# Editing a nanobody against a YqcC family protein

The target is a YqcC family protein from Gammaproteobacteria: MMREQQVQERLLAIETQLKTAGLWQAVAPNSEAFASTEPFCVDTMTPLQWLQWVFLPRMQALLDAGAALPVSLAIAPYYEVWLEGEIPERAQLLHCLNALDQLFESPN

The starting binder is a nanobody, numbered sequentially along its chain: QVQLVESGGGLVQAGGSLRLSCAASGFTLGDYFAAWYRQAPGKEREWVAAINSNGRLIKYADSVKGRFTISRDNAKNTVYLQMNSLKPEDTAVYYCYVGRFEAYWGQGTQVTVSA

Folding the sequences together gives this model.
């Protein structure tokens, strides 16, 4: 199976999990939030905002264009730290994020 | 080439201290979120401490709060973990994680705390 197809399936699983858990947001962050120079926009966005409004669209755009995917990707660690513990179905969301990261594991 | 290399692990008695370093080469560490993880035998990997790219946002796991201090020296392209008051329960392989869109893991350094 092509890695791109597996990545597409993992992105869909994440989107589906966010919607099922009631975490999918209707309103985007304001435009100033997107100007952040911090990784994960940690100063201007919540982890869920960054996931929905930055990460998923950027990955989807790469897939849609047939562009190169990142050589090394791992976002679950950020979410383990900053996704504070009272959100619905936290464990299931982290599972979906780890499943995506596994597709980008390097032998070294 | 891109590398993260942890160092500073070793064998220490309970109550002792160690300082871990995570040195980056091939990229600018100051552009990355950084965290220390650990994995003990038979256990799942767990985060320990995290620091944002400019050092203003820092978080610790409850099990190490008050004993461990994460810091970074972006001029030396290095992240540190000062570990004080070590307990046998801190025995693990410690891994450095850095990320933004792309992410990297180090190979790990062993910390062993004897009773």
């Amino acid at each position: 199976m092509m890695r791109e197809q597996q990545v597409q399936e993992r992105l869909l699983a994440i989107e589906t999990q966010l919607k099922t858990a009631g975490l999918w947001q209707a309103v985007a962050p304001n435009s100033e939030a997107f100007a952040s120079t911090e990784p994960f926009c940690v100063d201007t966005m919540t982890p869920l905002q960054w996931l929905q409004w930055v990460f998923l669209p950027r990955m989807q755009a790469l897939l849609d264009a047939g562009a190169a995917l990142p050589v090394s990707l791992a976002i679950a660690p950020y979410y383990e730290v900053w996704l504070e513990g009272e959100i619905p179905e936290r464990a299931q969301l982290l599972h979906c994020l780890n499943a995506l990261d596994q597709l980008f594991e390097s032998p070294n | 080439q891109v590398q993260l290399v942890e160092s500073g692990g070793g064998l220490v008695q309970a109550g002792g201290s160690l300082r871990l370093s995570c040195a980056a080469s091939g990229f600018t560490l100051g552009d990355y979120f950084a965290a220390w993880y650990r994995q003990a035998p038979g256990k799942e990997r767990e985060w320990v401490a995290a620091i944002n790219s400019n050092g203003r946002l820092i978080k610790y796991a409850d099990s190490v709060k008050g004993r461990f201090t994460i810091s970074r020296d972006n001029a030396k392209n290095t992240v540190y973990l000062q570990m004080n008051s070590l307990k046998p329960e801190d025995t693990a392989v410690y891994y450095c994680y850095v990320g933004r869109f792309e992410a990297y893991w180090g190979q790990g350094t062993q910390v062993t705390v004897s009773a």

All structures and outcomes here are computed predictions rather than measurements, and real binding may differ.

## CDR3 and CDR1

The first design makes the binder edit Arg100Asn, replacing an arginine that rests on target Pro39. Following this edit, the complex shows essentially unchanged predicted binding. Asparagine meets the same proline, suggesting that the positive charge is dispensable. The starting sequence remains the parent, the best design so far.

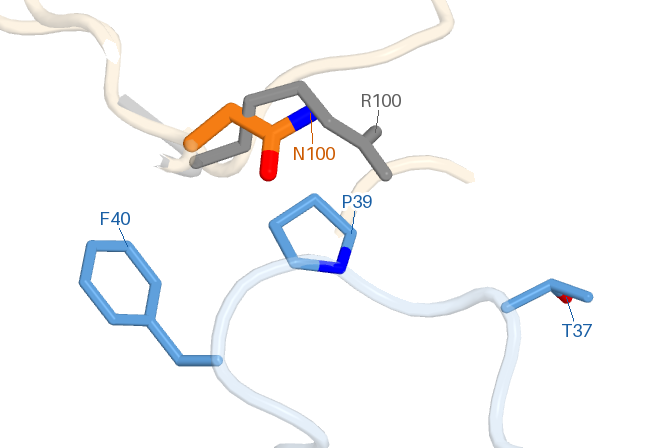
Arg100Asn near target Thr37, Pro39 and Phe40, with the old side chain gray, the new one orange and target residues blue. These views use one predicted model apiece and draw its polar contacts as dashes; the text goes by what most predictions agree on, which may be fewer bonds.

Ala103Phe alters a residue that touches target Ala74 and hydrogen-bonds through its backbone to Ser72. This variant is predicted to lose much of its affinity. The ring reaches target Phe40, Leu73, Ala74 and Ile75, but the backbone-to-backbone bond with Ser72 disappears. The bulk probably pushes the two chains out of alignment.

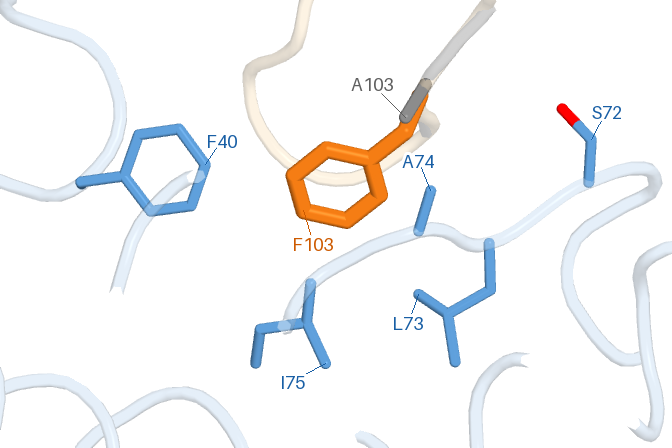
Ala103Phe with target Phe40 and Ser72 through Ile75.

Tyr97Ile replaces a tyrosine that lies against target Ala74 and Pro77 and hydrogen-bonds to the Ala74 backbone. If the binder undergoes this edit, the complex is expected to form far less readily. No reliable binding geometry emerges, so new contacts are unknown, but isoleucine lacks both the ring and the hydroxyl.

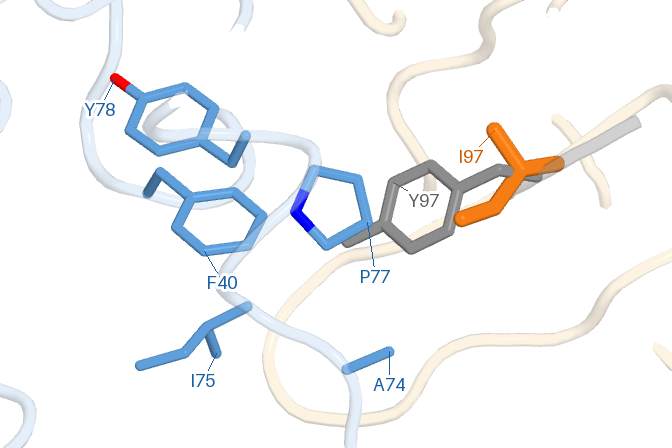
Tyr97Ile near target Ala74, Pro77 and Tyr78.

Asp31Asn neutralizes a CDR1 residue that only grazes target Pro39. In the prediction, the edit seems not to matter for binding, and the parent stays. Asparagine is just as peripheral, which may explain the tolerance, although binder Phe33 adds a contact with target Val81.

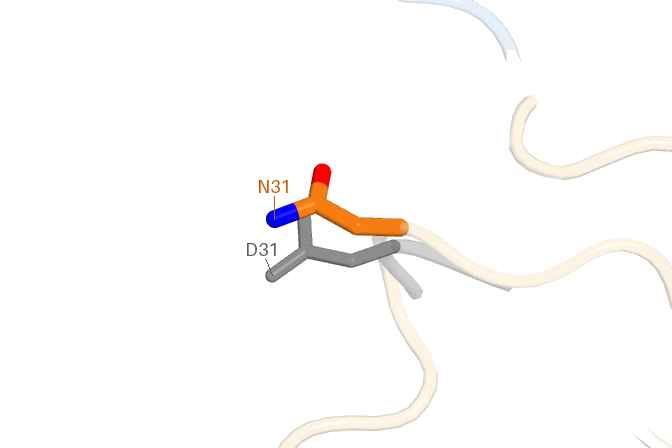
Asp31Asn, with no target residue close enough to be drawn.

Ala103Gly removes the methyl group beside target Ala74, where the binder backbone bonds to target Ser72. When binding is computed, the edit helps, and this design becomes the parent. Glycine keeps the Ser72 bonds without the Ala74 contact, and binder Ser53 gains a backbone bond to target Glu38. As the phenylalanine result also suggests, backbone pairing appears to matter more here than side-chain packing.

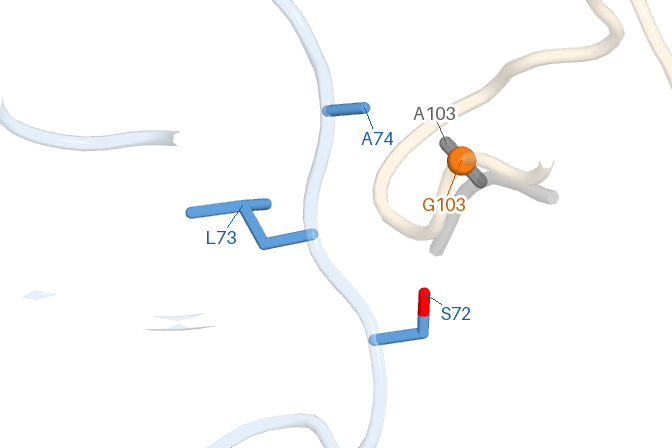
Ala103Gly beside target Ser72, Leu73 and Ala74.

## CDR2 and the target loop around Val42

Asn52Glu changes a residue that hydrogen-bonds to target Glu38. Carrying this edit, the binder forms a weaker predicted interaction than the parent does. Glutamate turns to target Val42 and Trp82, while binder positions 52, 53 and 54 each lose a bond to Glu38. Repulsion between the two carboxylates is a likely cause.

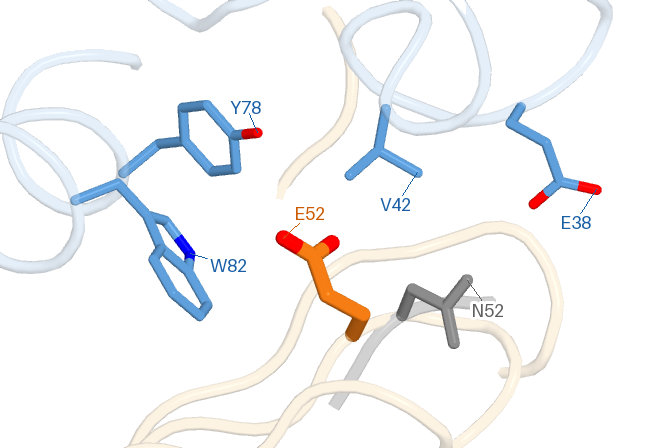
Asn52Glu among target Glu38, Val42, Tyr78 and Trp82.

Leu57Trp enlarges a side chain nestled against target Val42, Asp43 and Trp82. Following the edit, the modelled complex shows impaired binding. Tryptophan retains Val42 and Asp43 but loses Trp82, and the backbone bond from binder Ser53 to target Glu38 goes too. The broad indole may fit this site poorly.

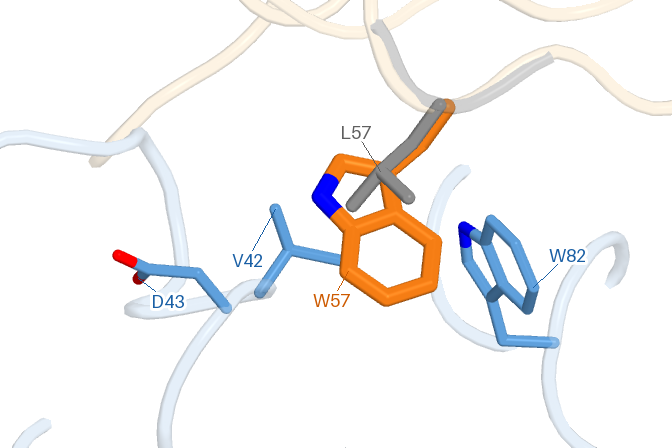
Leu57Trp with target Val42, Asp43 and Trp82.

Leu57Tyr puts a single ring in place of the same leucine, which touches target Val42, Asp43 and Trp82. This variant roughly keeps its predicted affinity, and the parent is retained. Tyrosine preserves those contacts, which apparently suffices in this parent even though binder Ser53 again loses its backbone bond.

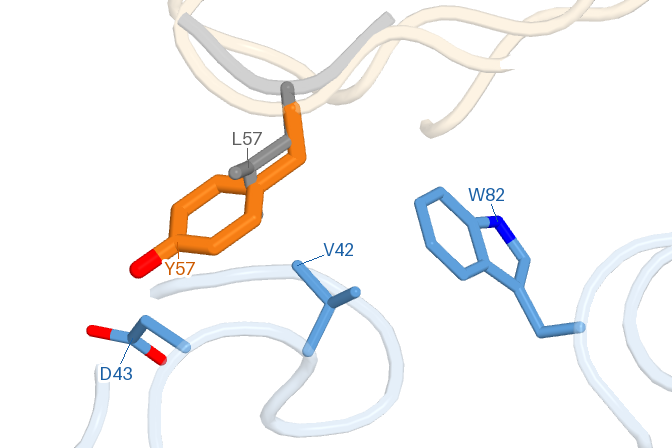
Leu57Tyr with target Val42, Asp43 and Trp82.

## CDR1 and the base of CDR3

Tyr32Glu replaces a CDR1 ring that only brushes target Pro39. With this edit, the complex is expected to form far less readily. The binder cannot be placed with confidence. Since the tyrosine makes so little contact, it may instead support the binder's own loops.

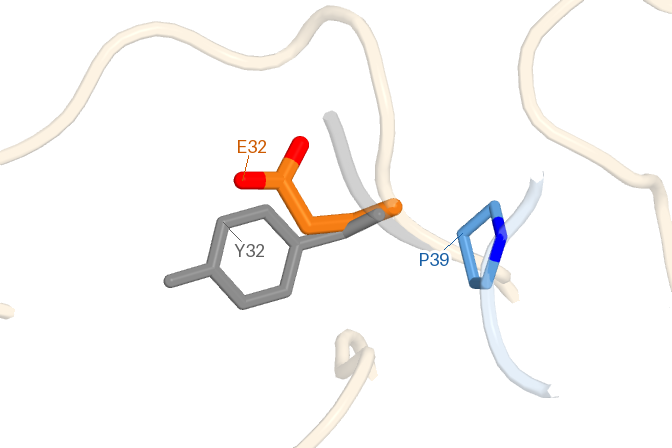
Tyr32Glu near target Pro39.

Tyr32Val puts a small hydrophobic residue at that same marginal contact with target Pro39. The edit seems to hurt predicted binding severely. Valine still grazes the proline, binder Glu102 gains contact with target Ser72, and binder Ser53 loses its backbone bond. These shifts hardly explain so large a loss, again suggesting a structural role for the ring.

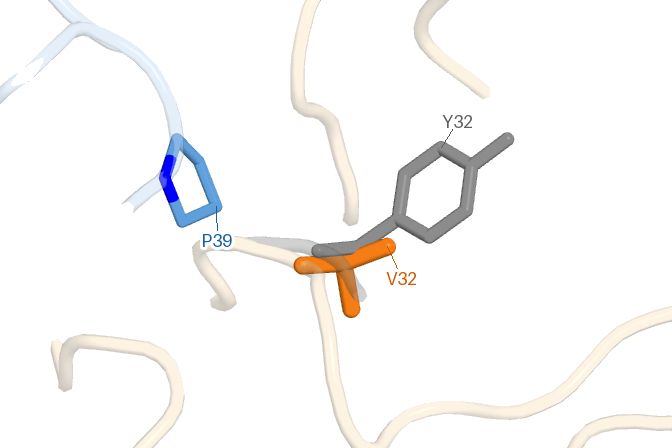
Tyr32Val near target Pro39.

Tyr97Lys exchanges the ring on target Ala74 and Pro77 for a flexible, charged chain. When binding is computed, the edit hurts it greatly. There is no dependable pose to inspect, but lysine probably cannot reproduce the flat packing of a ring on proline.

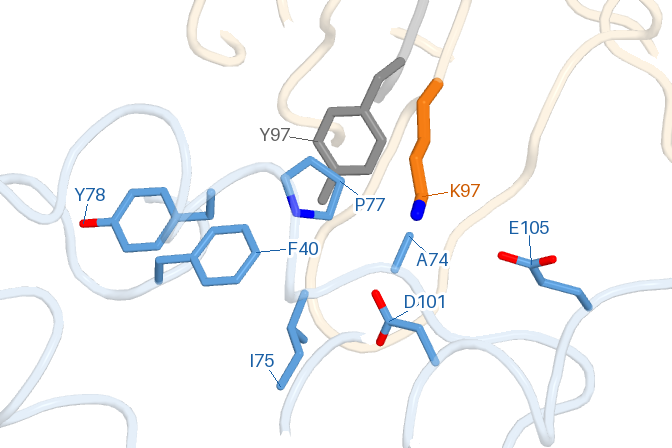
Tyr97Lys near target Ala74, Pro77, Asp101 and Glu105.

Tyr97Arg substitutes a planar, charged hydrogen-bond donor for the tyrosine bonded to target Ala74. Carrying it, the binder forms a far weaker predicted interaction than the parent does. Its placement is again uncertain. Taken with isoleucine and lysine, this suggests that neither hydrophobicity nor a donor group alone replaces tyrosine.

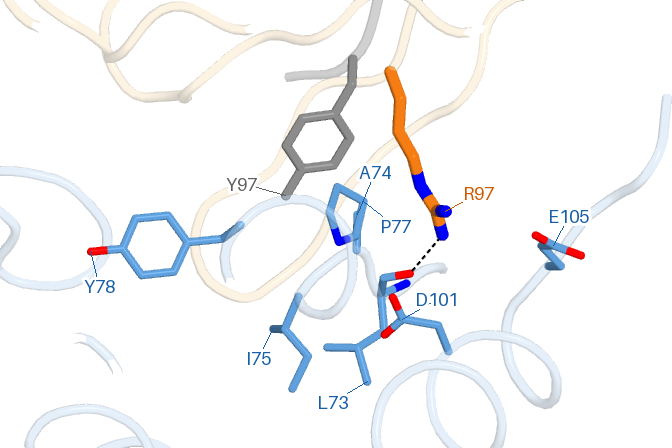
Tyr97Arg near target Ala74, Pro77, Asp101 and Glu105.

## CDR2 facing target Glu38 and Val81

Ser53Gly removes a side chain that touches target Pro39 and, like its own backbone, hydrogen-bonds to Glu38. Following this edit, the complex shows improved predicted binding, and the design becomes the parent. Glycine keeps the backbone bond, and binder Asn54 adds another to Glu38. Binder Asn52 and Tyr37 also gain contacts with target Val42 and Val81, respectively. Glycine may let the turn wrap more closely around the carboxylate.

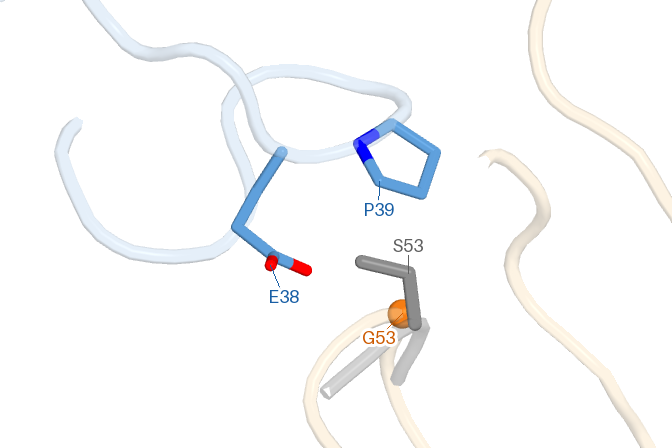
Ser53Gly beside target Glu38 and Pro39.

Ala50Met lengthens a residue that lightly touches target Val81 and Trp82. This variant suffers a large loss of predicted affinity. Methionine meets Val81 and salt bridges appear elsewhere, but binder Phe33 loses target Trp82, while binder Tyr37 loses its bond to target Glu80 and its contact with Val81. The longer chain probably crowds these aromatic neighbors.

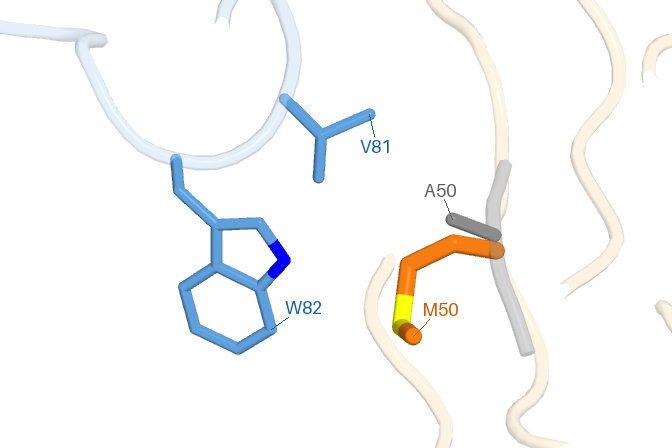
Ala50Met with target Val81 and Trp82.

## CDR3 facing target Pro39 and Phe40

Gly99Trp adds a large ring where the binder scarcely reaches target Pro39 and Phe40. If the binder undergoes this edit, the complex is expected to form less readily. Tryptophan contacts target Phe40, Ala74, Pro77, Tyr78 and Trp82, but binder Tyr37 loses both its packing and its hydrogen bond with Pro77. The new contacts seem to displace more valuable ones.

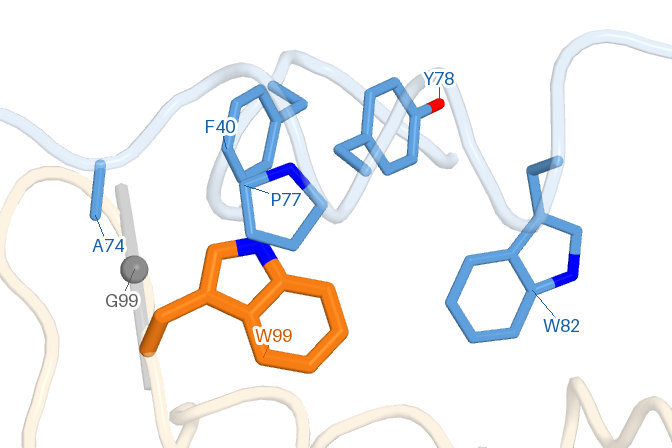
Gly99Trp among target Phe40, Ala74, Pro77, Tyr78 and Trp82.

Arg100Gly removes the side chain resting on target Pro39. In the prediction, the edit seems to help binding, and it is carried into the new parent. Glycine only skims target Pro39, Phe40, Trp50 and Ile75. Binder Phe101 trades target Leu73 for Leu62, binder Ala50 meets target Trp82, and binder Lys59 forms a salt bridge with target Glu84. Because asparagine makes little difference here, the benefit may come from glycine's backbone freedom.

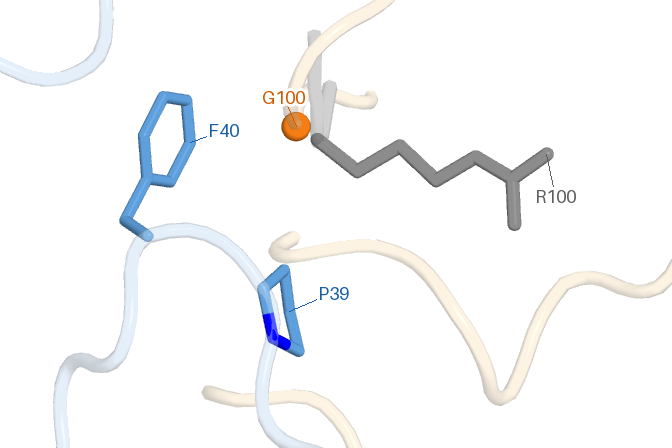
Arg100Gly beside target Pro39 and Phe40.

Gly100Tyr puts a ring on this glycine, which lies in light contact with target Pro39 and Phe40. When binding is computed, the edit hurts it greatly. Tyrosine settles on Pro39 while binder Phe33 loses that proline, and binder Tyr37 and Ala50 also lose packing. A rigid ring may compete with Phe33 in a way that arginine and asparagine do not.

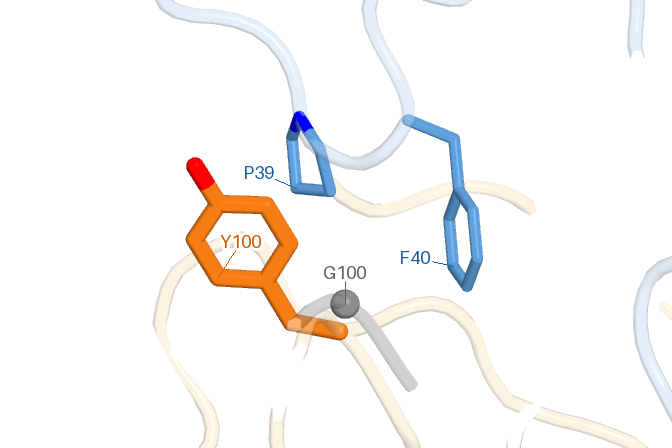
Gly100Tyr beside target Pro39 and Phe40.

## CDR2 along target Glu38 to Asp43

Leu57Tyr is now made in the parent with Gly53 and Gly100, where leucine still touches target Val42, Asp43 and Trp82. Carrying the edit, the binder forms a far weaker predicted interaction than this parent does. Tyrosine keeps only Asp43, and binder Tyr37 and Lys59 lose packing against target Val81. The glycines may have changed the fit enough that a previously tolerated ring no longer suits it.

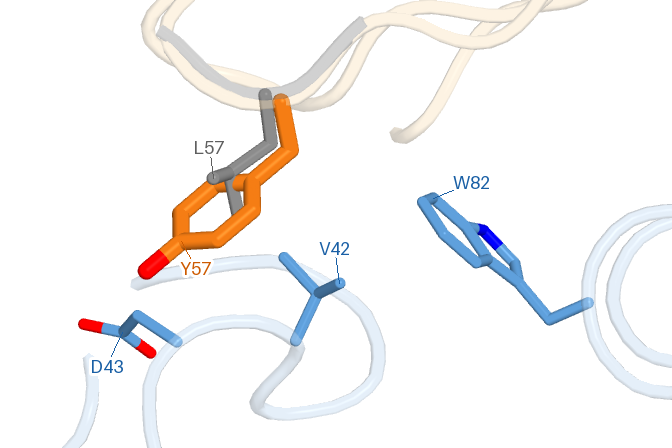
Leu57Tyr near target Val42, Asp43 and Trp82.

Gly53Asn adds a side chain to the residue whose backbone bonds to target Glu38. Following this edit, the modelled complex shows impaired binding. Asparagine lies against target Glu38 and Pro39 but loses the backbone bond, and binder Asn52 leaves target Val42. As with serine, a side chain probably hinders the turn's most favorable shape.

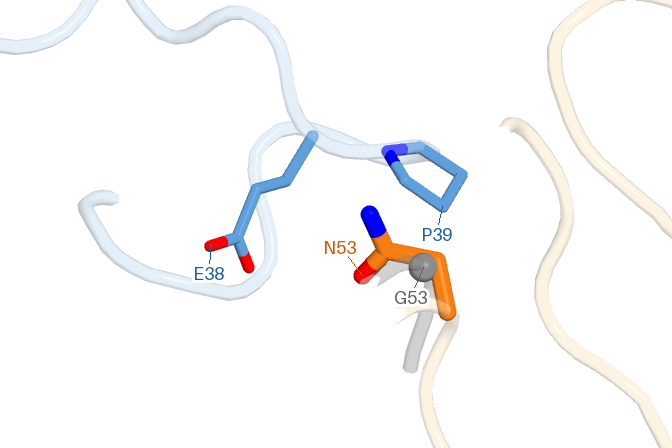
Gly53Asn beside target Glu38 and Pro39.

## The whole interface

The best design combines Ser53Gly, Arg100Gly and Ala103Gly, and is predicted to bind far better than the starting nanobody: QVQLVESGGGLVQAGGSLRLSCAASGFTLGDYFAAWYRQAPGKEREWVAAINGNGRLIKYADSVKGRFTISRDNAKNTVYLQMNSLKPEDTAVYYCYVGGFEGYWGQGTQVTVSA

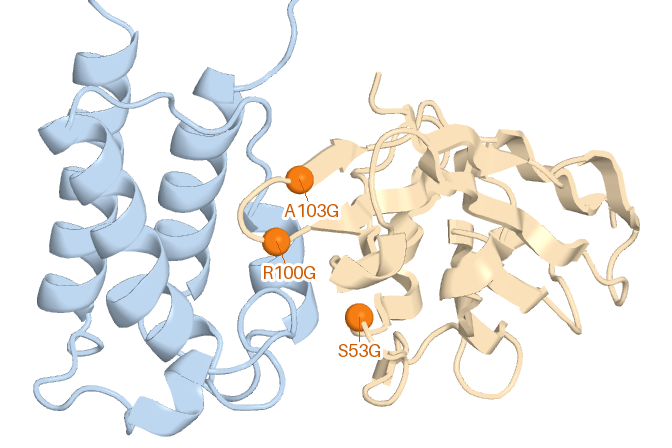
The final complex, with the target pale blue, the binder pale orange and the edited positions as orange spheres.

The predictions favor a binder that covers the target's helices with aromatic side chains. Binder Tyr97, for which every tested replacement fares far worse, holds target Ala74 and Pro77. Binder Phe33 spans target Pro39, Phe40, Tyr78 and Trp82, while binder Tyr37, Trp47 and Trp105 together cover target Pro77, Glu80 and Val81. Binder Phe101 sits among target Phe55, Arg58, Met59, Leu62 and Pro70, and binder Lys59 pairs with target Glu84. Apart from Tyr97, these roles rest on modelled contacts alone.

Against the target's loops, the predictions favor hydrogen bonds and glycine. Binder Asn52, Gly53 and Asn54 surround target Glu38, binder Gly103 pairs with target Ser72, and binder Gly100 probably lets CDR3 settle. They also favor keeping the binder's Tyr32 and Leu57, along with small residues at 50 and 99. The changes to avoid are an acid at binder position 52, added bulk at 50, 53, 99 or 103, and a ring at 100, since new contacts at these sites tend to come at the expense of existing ones.